# Recognition of a YceI-Family Surface by a Helical Minibinder

The target is a YceI family protein from *Pareuzebyella sediminis*; the sequence shown may be one domain of it.

Target sequence: MEKLTTIFLTSVTGLLMTFNVAVAQNNNIQTHISYQVNMGPVYPINGDNYQIMGKVTFNDETNALEDISFDVPLNSFNGQNAGYLAWVANSWNNPNMEFTSNSIMDKGDGKLIIKGDLKLRRRFSSIKINMERRDIDNKIVLEGDFTLNTNDFFIVPPSNTLVPTWIPFRLTLVFDKPSKNDKQISLY

Starting binder, the first reference: SLSPEEREALKRAILAALRALLKIHQEAAAAFKEEQRAYEARMARGESDDNSPEHRQLGRDFFRSVQRSARADISQLRRLIREVESA

Here is the predicted structure of the unmutated complex.
């Protein structure tokens, strides 16, 4: 009884780990970007990147973010098969994925729609990032997601049937609120 | 507590699920080997804008990582099946 029940629970846990059920839970809020896709039915590609660098322009009169940008060093993704993006984007010649906002729409209740240009592999694509802003202590925390379509950057995947062309990203940017006269915040 | 009949039925159900999952992993691993061979053939024909030795090494490292993961997962499933069989 107890031995079989233990094996069953271990087997179910192992099954979930084999499917690589990703729970992106961050109890320590840090600037970071991550992605997860599956290769074929069972093999994950996932990467976490804490070397992303962001900048904001903050207007202390309106309490608004005016500009957002970030740079993602492609060789700094860690995780299972996490070298995928660096490989297909050719990180030797194109070391960073870069984003620069060109409009920020405040929808209320901390919700932002950020439109801008994503640069990857010497190509640009216009993207929209839905973000949620939370002001915690002296920090502004932005959390959001976007999806990268590898076709927009002329990336030829090794297989159309085993590796998806759409890569979903989860993004967290943390900034210190500036002193009264500062207009731009660095993550450092 | 489970009767002997209920325990044996549960064991069979777990084994069926684990064997099905093992087959899926084995088939996926074989498919990735075929995709690697096809990709390498395309590179040999010059069908890429990115044809530096460093870029090719990134690709080799990626495929090696996939094959390592596949072997580890298959081995773990085989161990779990043996453990359930002996329970």
């Amino acid at each position: 009884m107890e031995k079989l029940t233990t094996i069953f629970l271990t087997s179910v846990t192992g099954l979930l780990m084999t499917f690589n059920v990703a729970v992106a839970q961050n109890n320590n809020i840090q600037t970071h970007i991550s992605y997860q896709v599956n290769m074929g039915p069972v093999y994950p590609i996932n990467g976490d990147n804490y070397q992303i660098m962001g900048k904001v322009t903050f207007n202390d009169e309106t309490n608004a973010l005016e500009d957002i940008s970030f740079d993602v060093p492609l060789n700094s993704f860690n995780g299972q098969n996490a070298g995928y993006l660096a490989w297909v984007a050719n990180s030797w010649n194109n070391p960073n994925m870069e984003f620069t906002s060109n409009s920020i729409m405040d929808k209320g209740d901390g919700k932002l729609i950020i439109k801008g240009d994503l640069k990857l592999r010497r190509r640009f694509s216009s993207i929209k990032i839905n973000m949620e802003r939370r002001d915690i202590d002296n920090k502004i925390v932005l959390e959001g997601d976007f999806t990268l379509n590898t076709n927009d950057f002329f990336i030829v995947p090794p297989s159309n049937t085993l590796v998806p062309t759409w890569i979903p990203f989860r993004l967290t940017l943390v900034f210190d609120k500036p002193s009264k006269n500062d207009k731009q915040i660095s993550l450092y | 507590s489970l009767s002997p009949e209920e325990r044996e039925a549960l064991k069979r159900a777990i084994l069926a699920a684990l064997r099905a999952l093992l087959k899926i992993h084995q088939e996926a691993a074989a498919a990735f080997k075929e995709e690697q061979r096809a990709y390498e053939a395309r590179m040999a024909r010059g069908e890429s804008d990115d044809n530096s030795p460093e870029h090719r090494q990134l690709g080799r490292d990626f495929f090696r990582s996939v094959q390592r993961s596949a072997r580890a997962d298959i081995s773990q499933l085989r161990r779990l099946i043996r453990e359930v069989e002996s329970a």

The structures and binding effects described here are plausible, but all of them are computed predictions and none has been measured.

## 1. Y39H, L58E, S65N

This variant carries three mutations: Y39H in the binder's first helix, and L58E and S65N in its second. Predicted binding is reduced, so the reference stays as it was. In the reference, the binder's L58 packs against W87, a tryptophan in a target helix. E58 still reaches W87, but it probably suits that aromatic surface less well, because it brings a negative charge where leucine was purely hydrophobic. H39 keeps Y39's contacts with the target's W87 and P158. At position 65, the serine's hydrogen bond to the target's N81 gives way to a marginal touch, and the neighbouring backbone hydrogen bond from V66 to N81 disappears as well. The whole pose also shifts, so the loss cannot be pinned on one mutation.

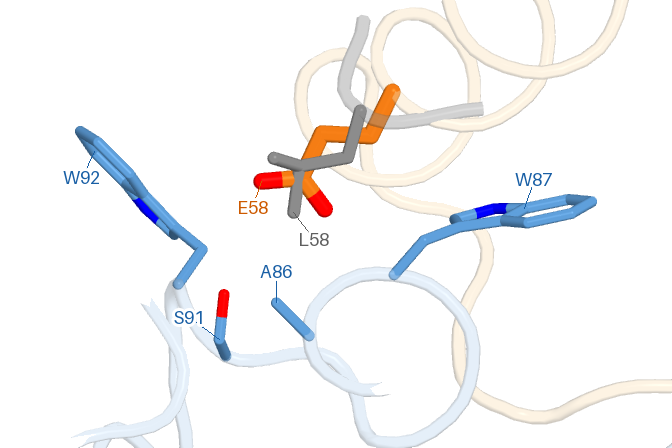
Close-up of L58E near target residues A86, W87, S91 and W92, with the old side chain in gray, the new one in orange and the target in blue. These views use one predicted model apiece and draw its polar contacts as dashes; the text follows the consensus of the predictions, so the two can differ.

## 2. H55L, L58W

Both mutations, H55L and L58W, lie in the second helix and face the target's W87. The variant comes out behind the reference in the prediction, and neither change is kept. H55 originally packs on the target's W87 and N90 and hydrogen-bonds to the backbone of W87. L55 keeps the packing but, having no polar group in its side chain, cannot make that bond, which may account for part of the loss. W58 actually spreads further than leucine did, reaching the target's G83 and Y84 as well as W87. More contact at position 58 therefore does not rescue the variant. Elsewhere, the binder's V66 loses its backbone hydrogen bond to N81.

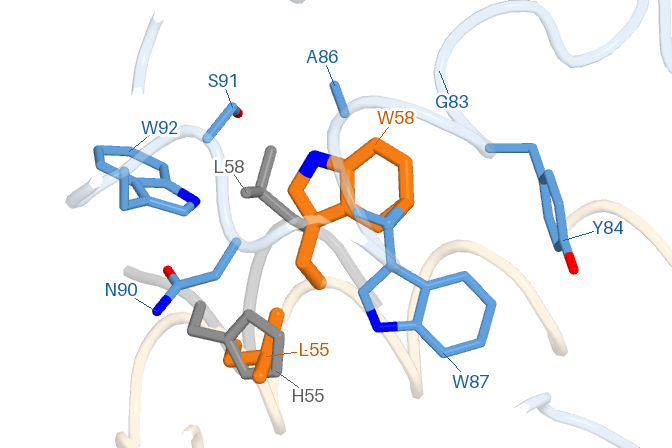
Close-up of L58W and H55L, with target residues G83, Y84, A86, W87, N90, S91 and W92.

## 3. H55W, S65T

Here H55W places a larger aromatic side chain beside the target's W87, while S65T adds a methyl group to the serine facing N81. Predicted affinity decreases, and the reference is retained. W55 preserves everything H55 did: packing on the target's W87 and N90, and a hydrogen bond to the backbone of W87. The visible change is at position 65. S65 hydrogen-bonds to the target's N81, whereas T65 only grazes it, and V66 loses its own backbone hydrogen bond to the same residue. Threonine can still form hydrogen bonds, so its extra bulk may be what disturbs this contact, although H55W cannot be ruled out as a contributor.

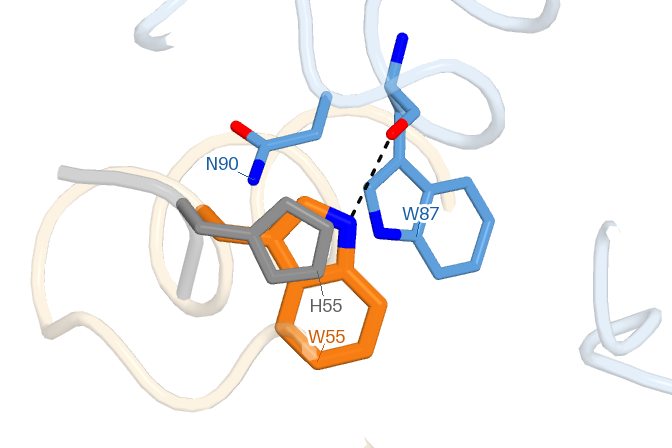
Close-up of H55W beside target residues W87 and N90.

## 4. Y39M, E54W

Y39M changes a first-helix residue, and E54W changes one near the start of the second helix. The modelled interface deteriorates, and the reference carries on unaltered. Y39 packs on the target's W87 and P158; M39 retains W87 but loses P158. Methionine is hydrophobic yet lacks an aromatic ring, which may make it a poorer partner for this tryptophan-rich patch. At position 54, glutamate and tryptophan both pack on the target's W92, so the larger ring brings no new contact there. Since the mutations were made together, E54W may share responsibility.

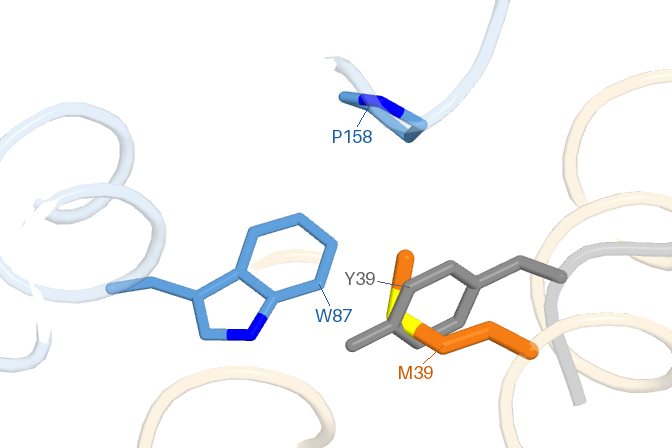
Close-up of Y39M, with target residues W87 and P158.

## 5. A29L, F62L, V84A

This variant combines A29L in the first helix with F62L and V84A in the second. Predicted binding is sharply reduced, and the model no longer settles on a reliable placement of the binder. None of the three mutations is adopted. A29 and V84 make only marginal contact with the target in the reference, at Y43 and I7 respectively. F62 is far more engaged, packing on the target's M39, I45, N81, Y84 and W87. Leucine is smaller and has no aromatic ring, so it probably fills this pocket incompletely. That makes F62L the likeliest cause, though the variant does not isolate it.

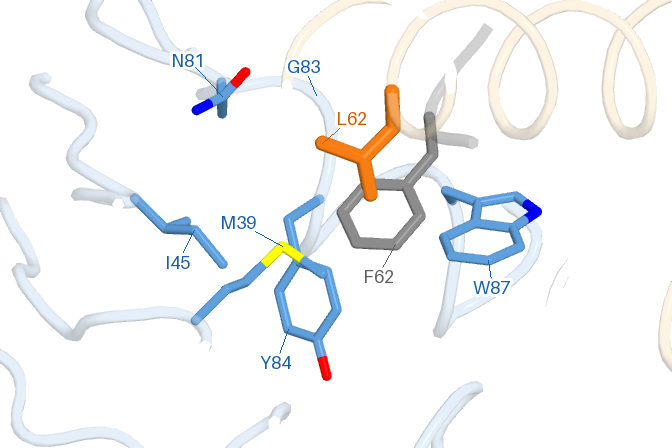
Close-up of F62L among target residues M39, I45, N81, G83, Y84 and W87.

## 6. I14Q, F32I

Two first-helix residues change: I14Q swaps a hydrophobic side chain for a polar one, and F32I swaps an aromatic side chain for a smaller aliphatic one. Predicted binding is essentially unchanged, and the reference stays in place. I14 rests on the target's F8, and Q14 gives up that contact. F32 packs on the target's M39, Y43 and L162; I32 keeps the first two and loses the third. The pose also shifts, and the binder's A28 loses P41. A plausible reading is that isoleucine still supplies enough hydrophobic surface for M39 and Y43, but offsetting effects of the two mutations are also possible.

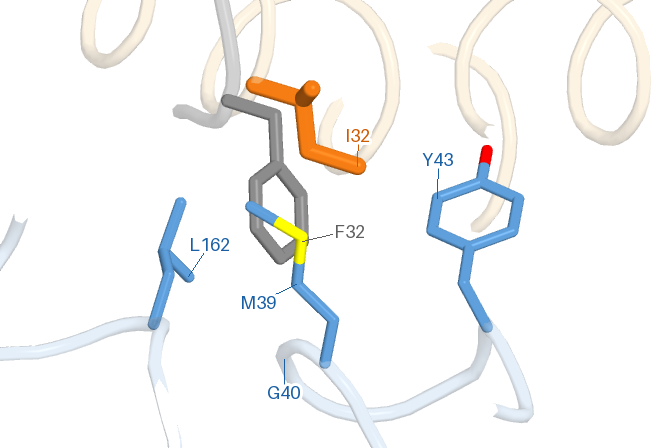
Close-up of F32I, with target residues M39, G40, Y43 and L162.

## 7. E35W, V66D

E35W puts a large aromatic residue in the first helix, and V66D puts a charged one in the second. Together they are predicted to diminish binding, and the reference is kept. E35 hydrogen-bonds to the target's S159 and packs on S159 and L162. W35 reaches a broader set of target residues, M39, W87, P158, L162 and V163, but the prediction does not reward it. D66 keeps the backbone hydrogen bond to N81 while losing the side chain's packing there. An acidic group is probably a poor substitute for valine's hydrophobic surface, yet the tryptophan could equally be at fault. The binder's F62 also loses the target's I45.

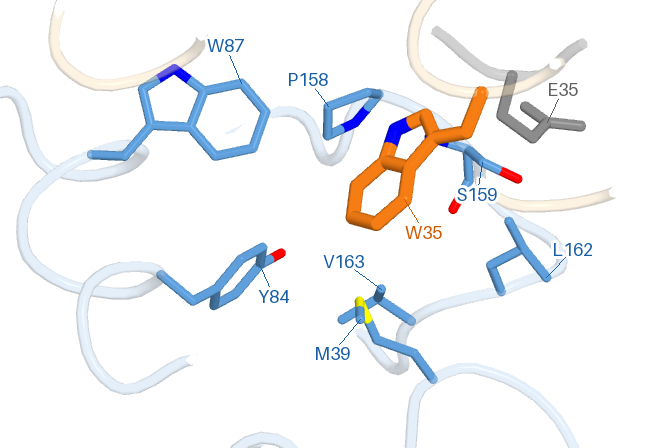
Close-up of E35W, with target residues M39, Y84, W87, P158, S159, L162 and V163.

## 8. F32I, H55Y, S69T

F32I returns, now joined by H55Y and S69T in the second helix. Predicted binding is improved, and all three mutations are carried forward into a new reference. I32 again packs on the target's M39 and Y43 without L162. Y55 retains H55's packing on W87 and N90 but not its hydrogen bond to the backbone of W87. T69, like S69, sits at the margin of the interface. Elsewhere, the binder's loop residue D50 adds a salt bridge to the target's R122, and this extra pairing of opposite charges may help. F32I was roughly neutral alongside I14Q, which points towards H55Y, S69T or the combination, without settling which.

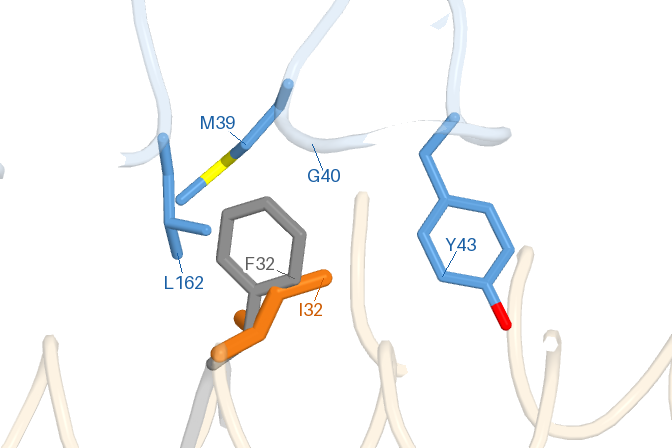
Close-up of F32I in the variant that also carries H55Y and S69T, with target residues M39, G40, Y43 and L162.

## 9. A29W, Q76L

A29W introduces a bulky aromatic residue in the first helix, and Q76L a hydrophobic one in the second. The prediction registers no meaningful change, so neither mutation enters the reference. Despite its size, W29 only brushes the target's Y43, much as A29 did. Position 76 has no steady target contact before or after. These positions probably lie too far to the side for added hydrophobic bulk to matter. Some contacts do disappear elsewhere, including the binder's R42 hydrogen bond to the backbone of P158, but with no net predicted penalty.

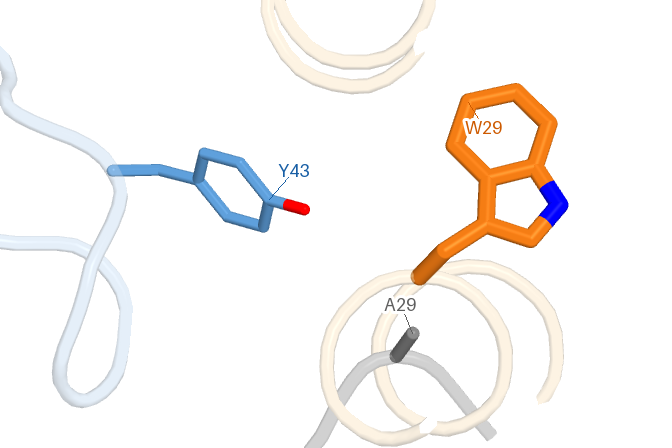
Close-up of A29W near target residue Y43.

## 10. E35A, S48D

E35A trims a first-helix side chain, while S48D adds a negative charge to the loop between the helices. The variant comes out ahead in the prediction, and both mutations join the reference. E35's hydrogen bond to the target's S159 is lost, and A35 makes only light contact around P158, S159 and L162. Nearby, the binder's A31 now packs on L162. In the loop, S48 had packed on the target's V156; D48 instead forms a salt bridge with R121. That attraction between opposite charges is a reasonable explanation for the gain, but the separate contributions of E35A and S48D remain unknown.

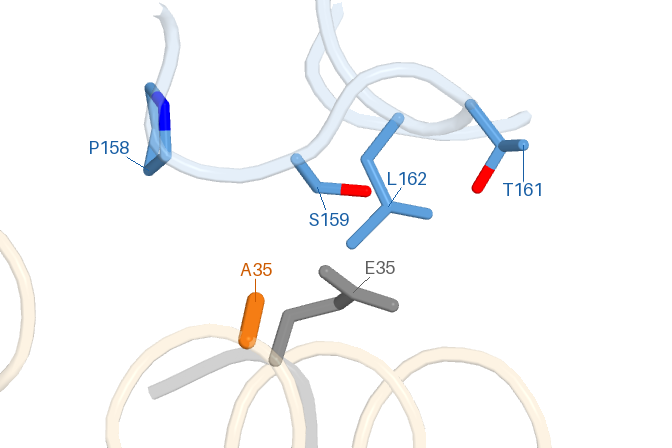
Close-up of E35A, with target residues P158, S159, T161 and L162.

## 11. D50S, Y55W

D50S removes a charge from the binder's loop, and Y55W enlarges the aromatic side chain at the start of the second helix. Predicted affinity decreases markedly, and the reference is unaltered. D50 had hydrogen-bonded to the target's N90 and formed salt bridges with R121 and R122. S50 merely grazes N90, and D48 loses its salt bridge with R121 too. Without a negative charge, serine cannot replace those ionic contacts, which probably explains much of the drop. W55 packs on the target's W87 and N90 and regains a hydrogen bond to the backbone of W87, but this does not compensate.

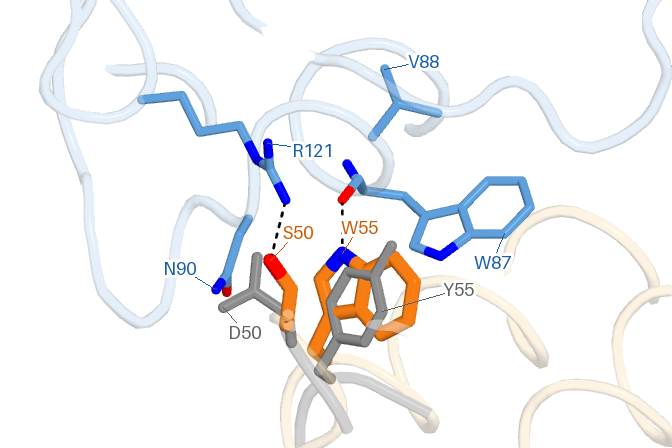
Close-up of D50S and Y55W, with the old binder laid onto the new pose and target residues W87, V88, N90 and R121.

## 12. A28M, R42K

A28M extends a small first-helix side chain, and R42K exchanges one positively charged residue for another. Predicted binding holds steady, and the reference does not change. A28 packs on the target's Y43 alone, whereas M28 also reaches G40, P41 and L162. R42 touches V156, P157 and P158 only lightly, and K42 has no steady contact. The longer, flexible methionine may pay for its wider reach by losing freedom of movement, but a small cost from R42K could also mask a benefit.

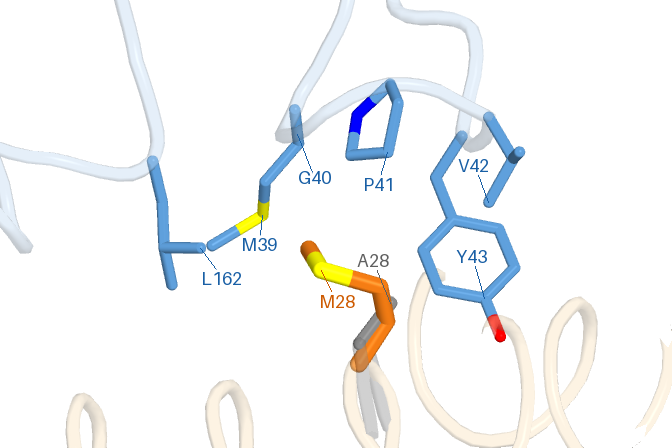
Close-up of A28M, with the old binder laid onto the new pose and target residues M39, G40, P41, V42, Y43 and L162.

## 13. R42L, F62V, F63D

R42L removes a positive charge from the first helix; F62V and F63D replace adjacent phenylalanines in the second. Predicted binding is severely reduced, with no dependable placement of the binder, and the reference remains. F62 packs on the target's M39, I45, N81, Y84 and W87, while F63 packs on W87 and P158. Valine is much smaller than phenylalanine and aspartate is charged, so the pair probably strips away hydrophobic packing around W87. R42 made only slight contact, but its contribution is not separated from the others.

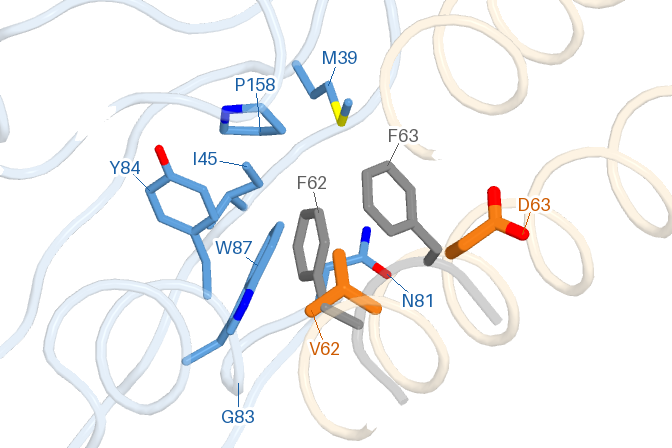
Close-up of F62V and F63D, laid onto the earlier design's pose, with target residues M39, I45, N81, G83, Y84, W87 and P158.

## 14. G59Y, V66S

Both mutations are in the second helix: G59Y adds a large side chain, and V66S makes a hydrophobic position polar. The modelled interface deteriorates badly, and neither is adopted. Y59 packs on the target's W87, which G59 barely reached. V66 packs on the target's M39 and N81 and makes a backbone hydrogen bond to N81; S66 keeps only a hydrogen bond to N81. Small and polar, serine probably cannot replace valine's hydrophobic contact with M39. The loop rearranges too: D50 loses its salt bridges with R121 and R122, while D49 gains one with R121. G59Y may therefore be equally important.

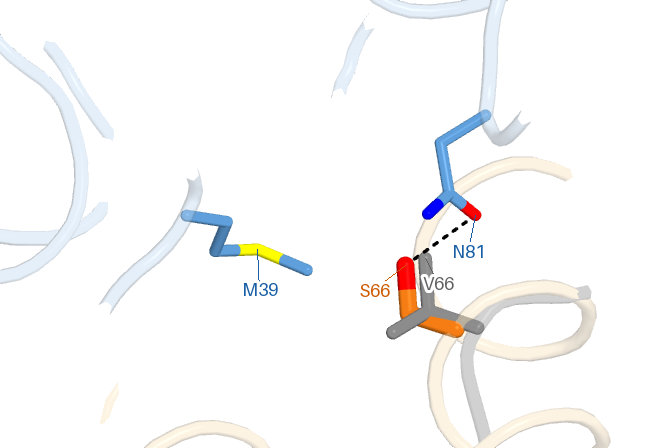
Close-up of V66S, with the old binder laid onto the new pose and target residues M39 and N81.

## 15. G59L, S65D, V66H

Three second-helix mutations come together here: G59L, S65D and V66H. They are predicted to diminish binding greatly, and the reference stands. The model gives no trustworthy pose, so there are no new contacts to interpret. What is at stake is clear from the reference: S65 hydrogen-bonds to the target's N81, while V66 packs on M39 and N81 and adds a backbone hydrogen bond to N81. Charge at position 65 and a polar ring at 66 probably suit this compact site poorly, but the bulk of G59L could also be responsible.

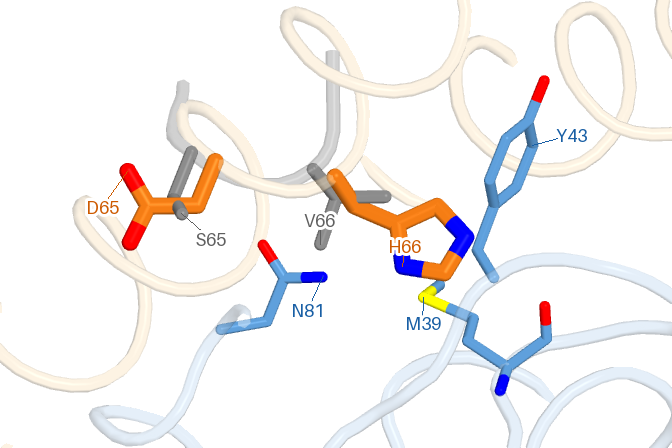
Close-up of V66H and S65D, laid onto the earlier design's pose, with target residues M39, Y43 and N81.

## 16. Y55L, V66L

Y55L and V66L both place leucine in the second helix. Predicted binding falls steeply, and the reference is kept. L55 still packs on the target's W87 and N90, and L66 still packs on M39 and N81, so the losses are subtler than missing side-chain contact. Position 66 no longer makes its backbone hydrogen bond to N81, and D48 loses its salt bridge with R121. Leucine also lacks tyrosine's aromatic ring and hydroxyl group, which may weaken the match at position 55. The contacts alone do not explain so large a drop.

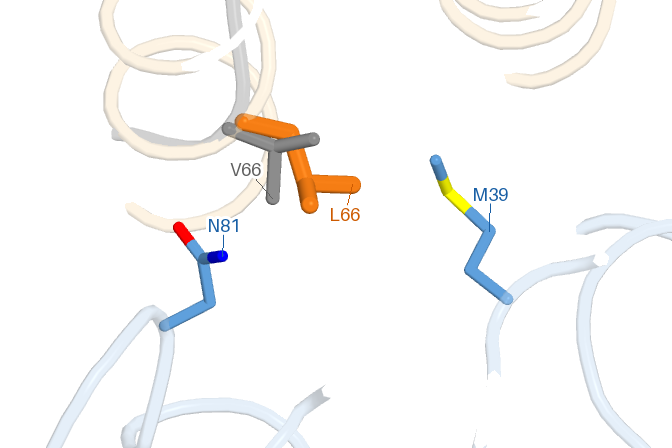
Close-up of V66L, with the old binder laid onto the new pose and target residues M39 and N81.

## 17. A28T, V66I

A28T adds a small polar side chain to the first helix, and V66I slightly enlarges a hydrophobic one in the second. Predicted binding is improved, and both mutations are carried into the reference. T28 packs on the target's P41, V42 and Y43, where A28 had only Y43. I66 keeps valine's contacts with M39 and N81, including the backbone hydrogen bond, and adds Y43. Isoleucine is branched next to the backbone, as valine is and leucine is not, so it may add hydrophobic surface without disturbing the fit. The binder's I24 also gains P41, and A28T may deserve part of the credit.

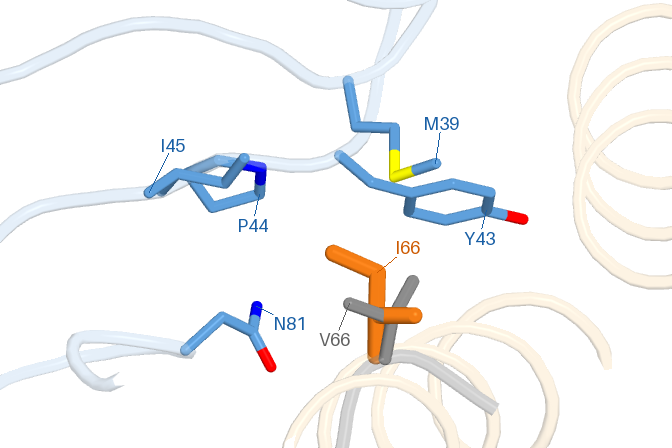
Close-up of V66I, with target residues M39, Y43, P44, I45 and N81.

## 18. I14Q, E54Q, Q76A

I14Q and Q76A alter positions without steady target contact, while E54Q removes a negative charge near the start of the second helix. Predicted affinity is level with the reference, which is left as it was. Positions 14 and 76 remain disengaged. Q54 packs on the target's W92 just as E54 did, suggesting that the charge matters little to this contact.

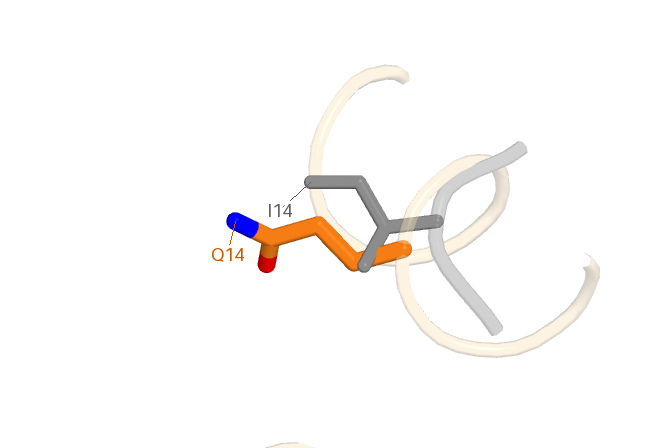
Close-up of I14Q, where no target residue lies close enough to be drawn.

## The final design

The best design is the reference established by A28T and V66I. It also carries F32I, E35A, S48D, H55Y and S69T, and its predicted binding is far better than that of the starting design.

Final binder sequence: SLSPEEREALKRAILAALRALLKIHQETAAAIKEAQRAYEARMARGEDDDNSPEYRQLGRDFFRSIQRTARADISQLRRLIREVESA

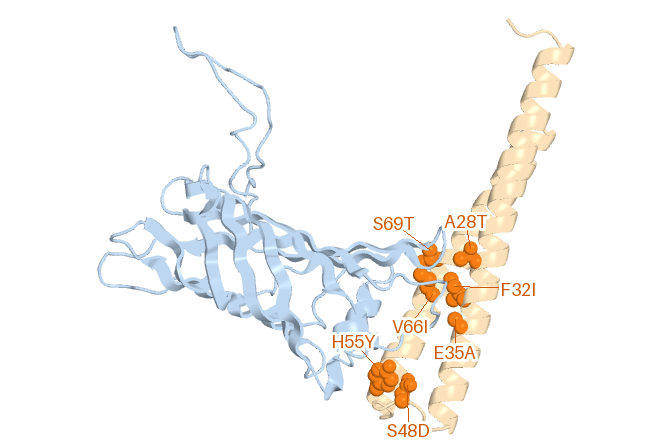
The whole final complex, with the target in pale blue, the binder in pale orange and the side chains that differ from the start as orange spheres.

## What this target wants from a binder

The predictions favor a hydrophobic, aromatic-rich centre built around the target's W87, M39 and Y43. Binder position 62 should stay phenylalanine: both smaller replacements accompany a collapse of the modelled complex. Leucine serves best among the residues tried at 58, and tyrosine at 39. At 55, tyrosine appears in the improved designs, while leucine and tryptophan appear only in weaker ones.

Beside the target's N81, the predictions favor a small serine at 65 and a hydrophobic residue branched next to the backbone at 66. Isoleucine or valine fits there; leucine, serine, histidine and aspartate all occur in losing variants. Glycine is the safer choice at 59, since both bulky substitutions coincide with large losses.

The binder's loop calls for negative charge facing the target's R121 and R122. D50 is the clearest case, and D48 may add to it. Along the first helix, modest side chains suffice: isoleucine at 32, alanine at 35 and threonine at 28. Positions 14, 29 and 76 offer little to gain.

The main things to avoid are charge against W87, bulk at 59 and any disturbance of the contacts with N81. Wider contact is no guarantee of stronger predicted binding, as tryptophan at 35 and 58 shows. Most of these mutations were tested in combination, so the lessons for single positions remain provisional.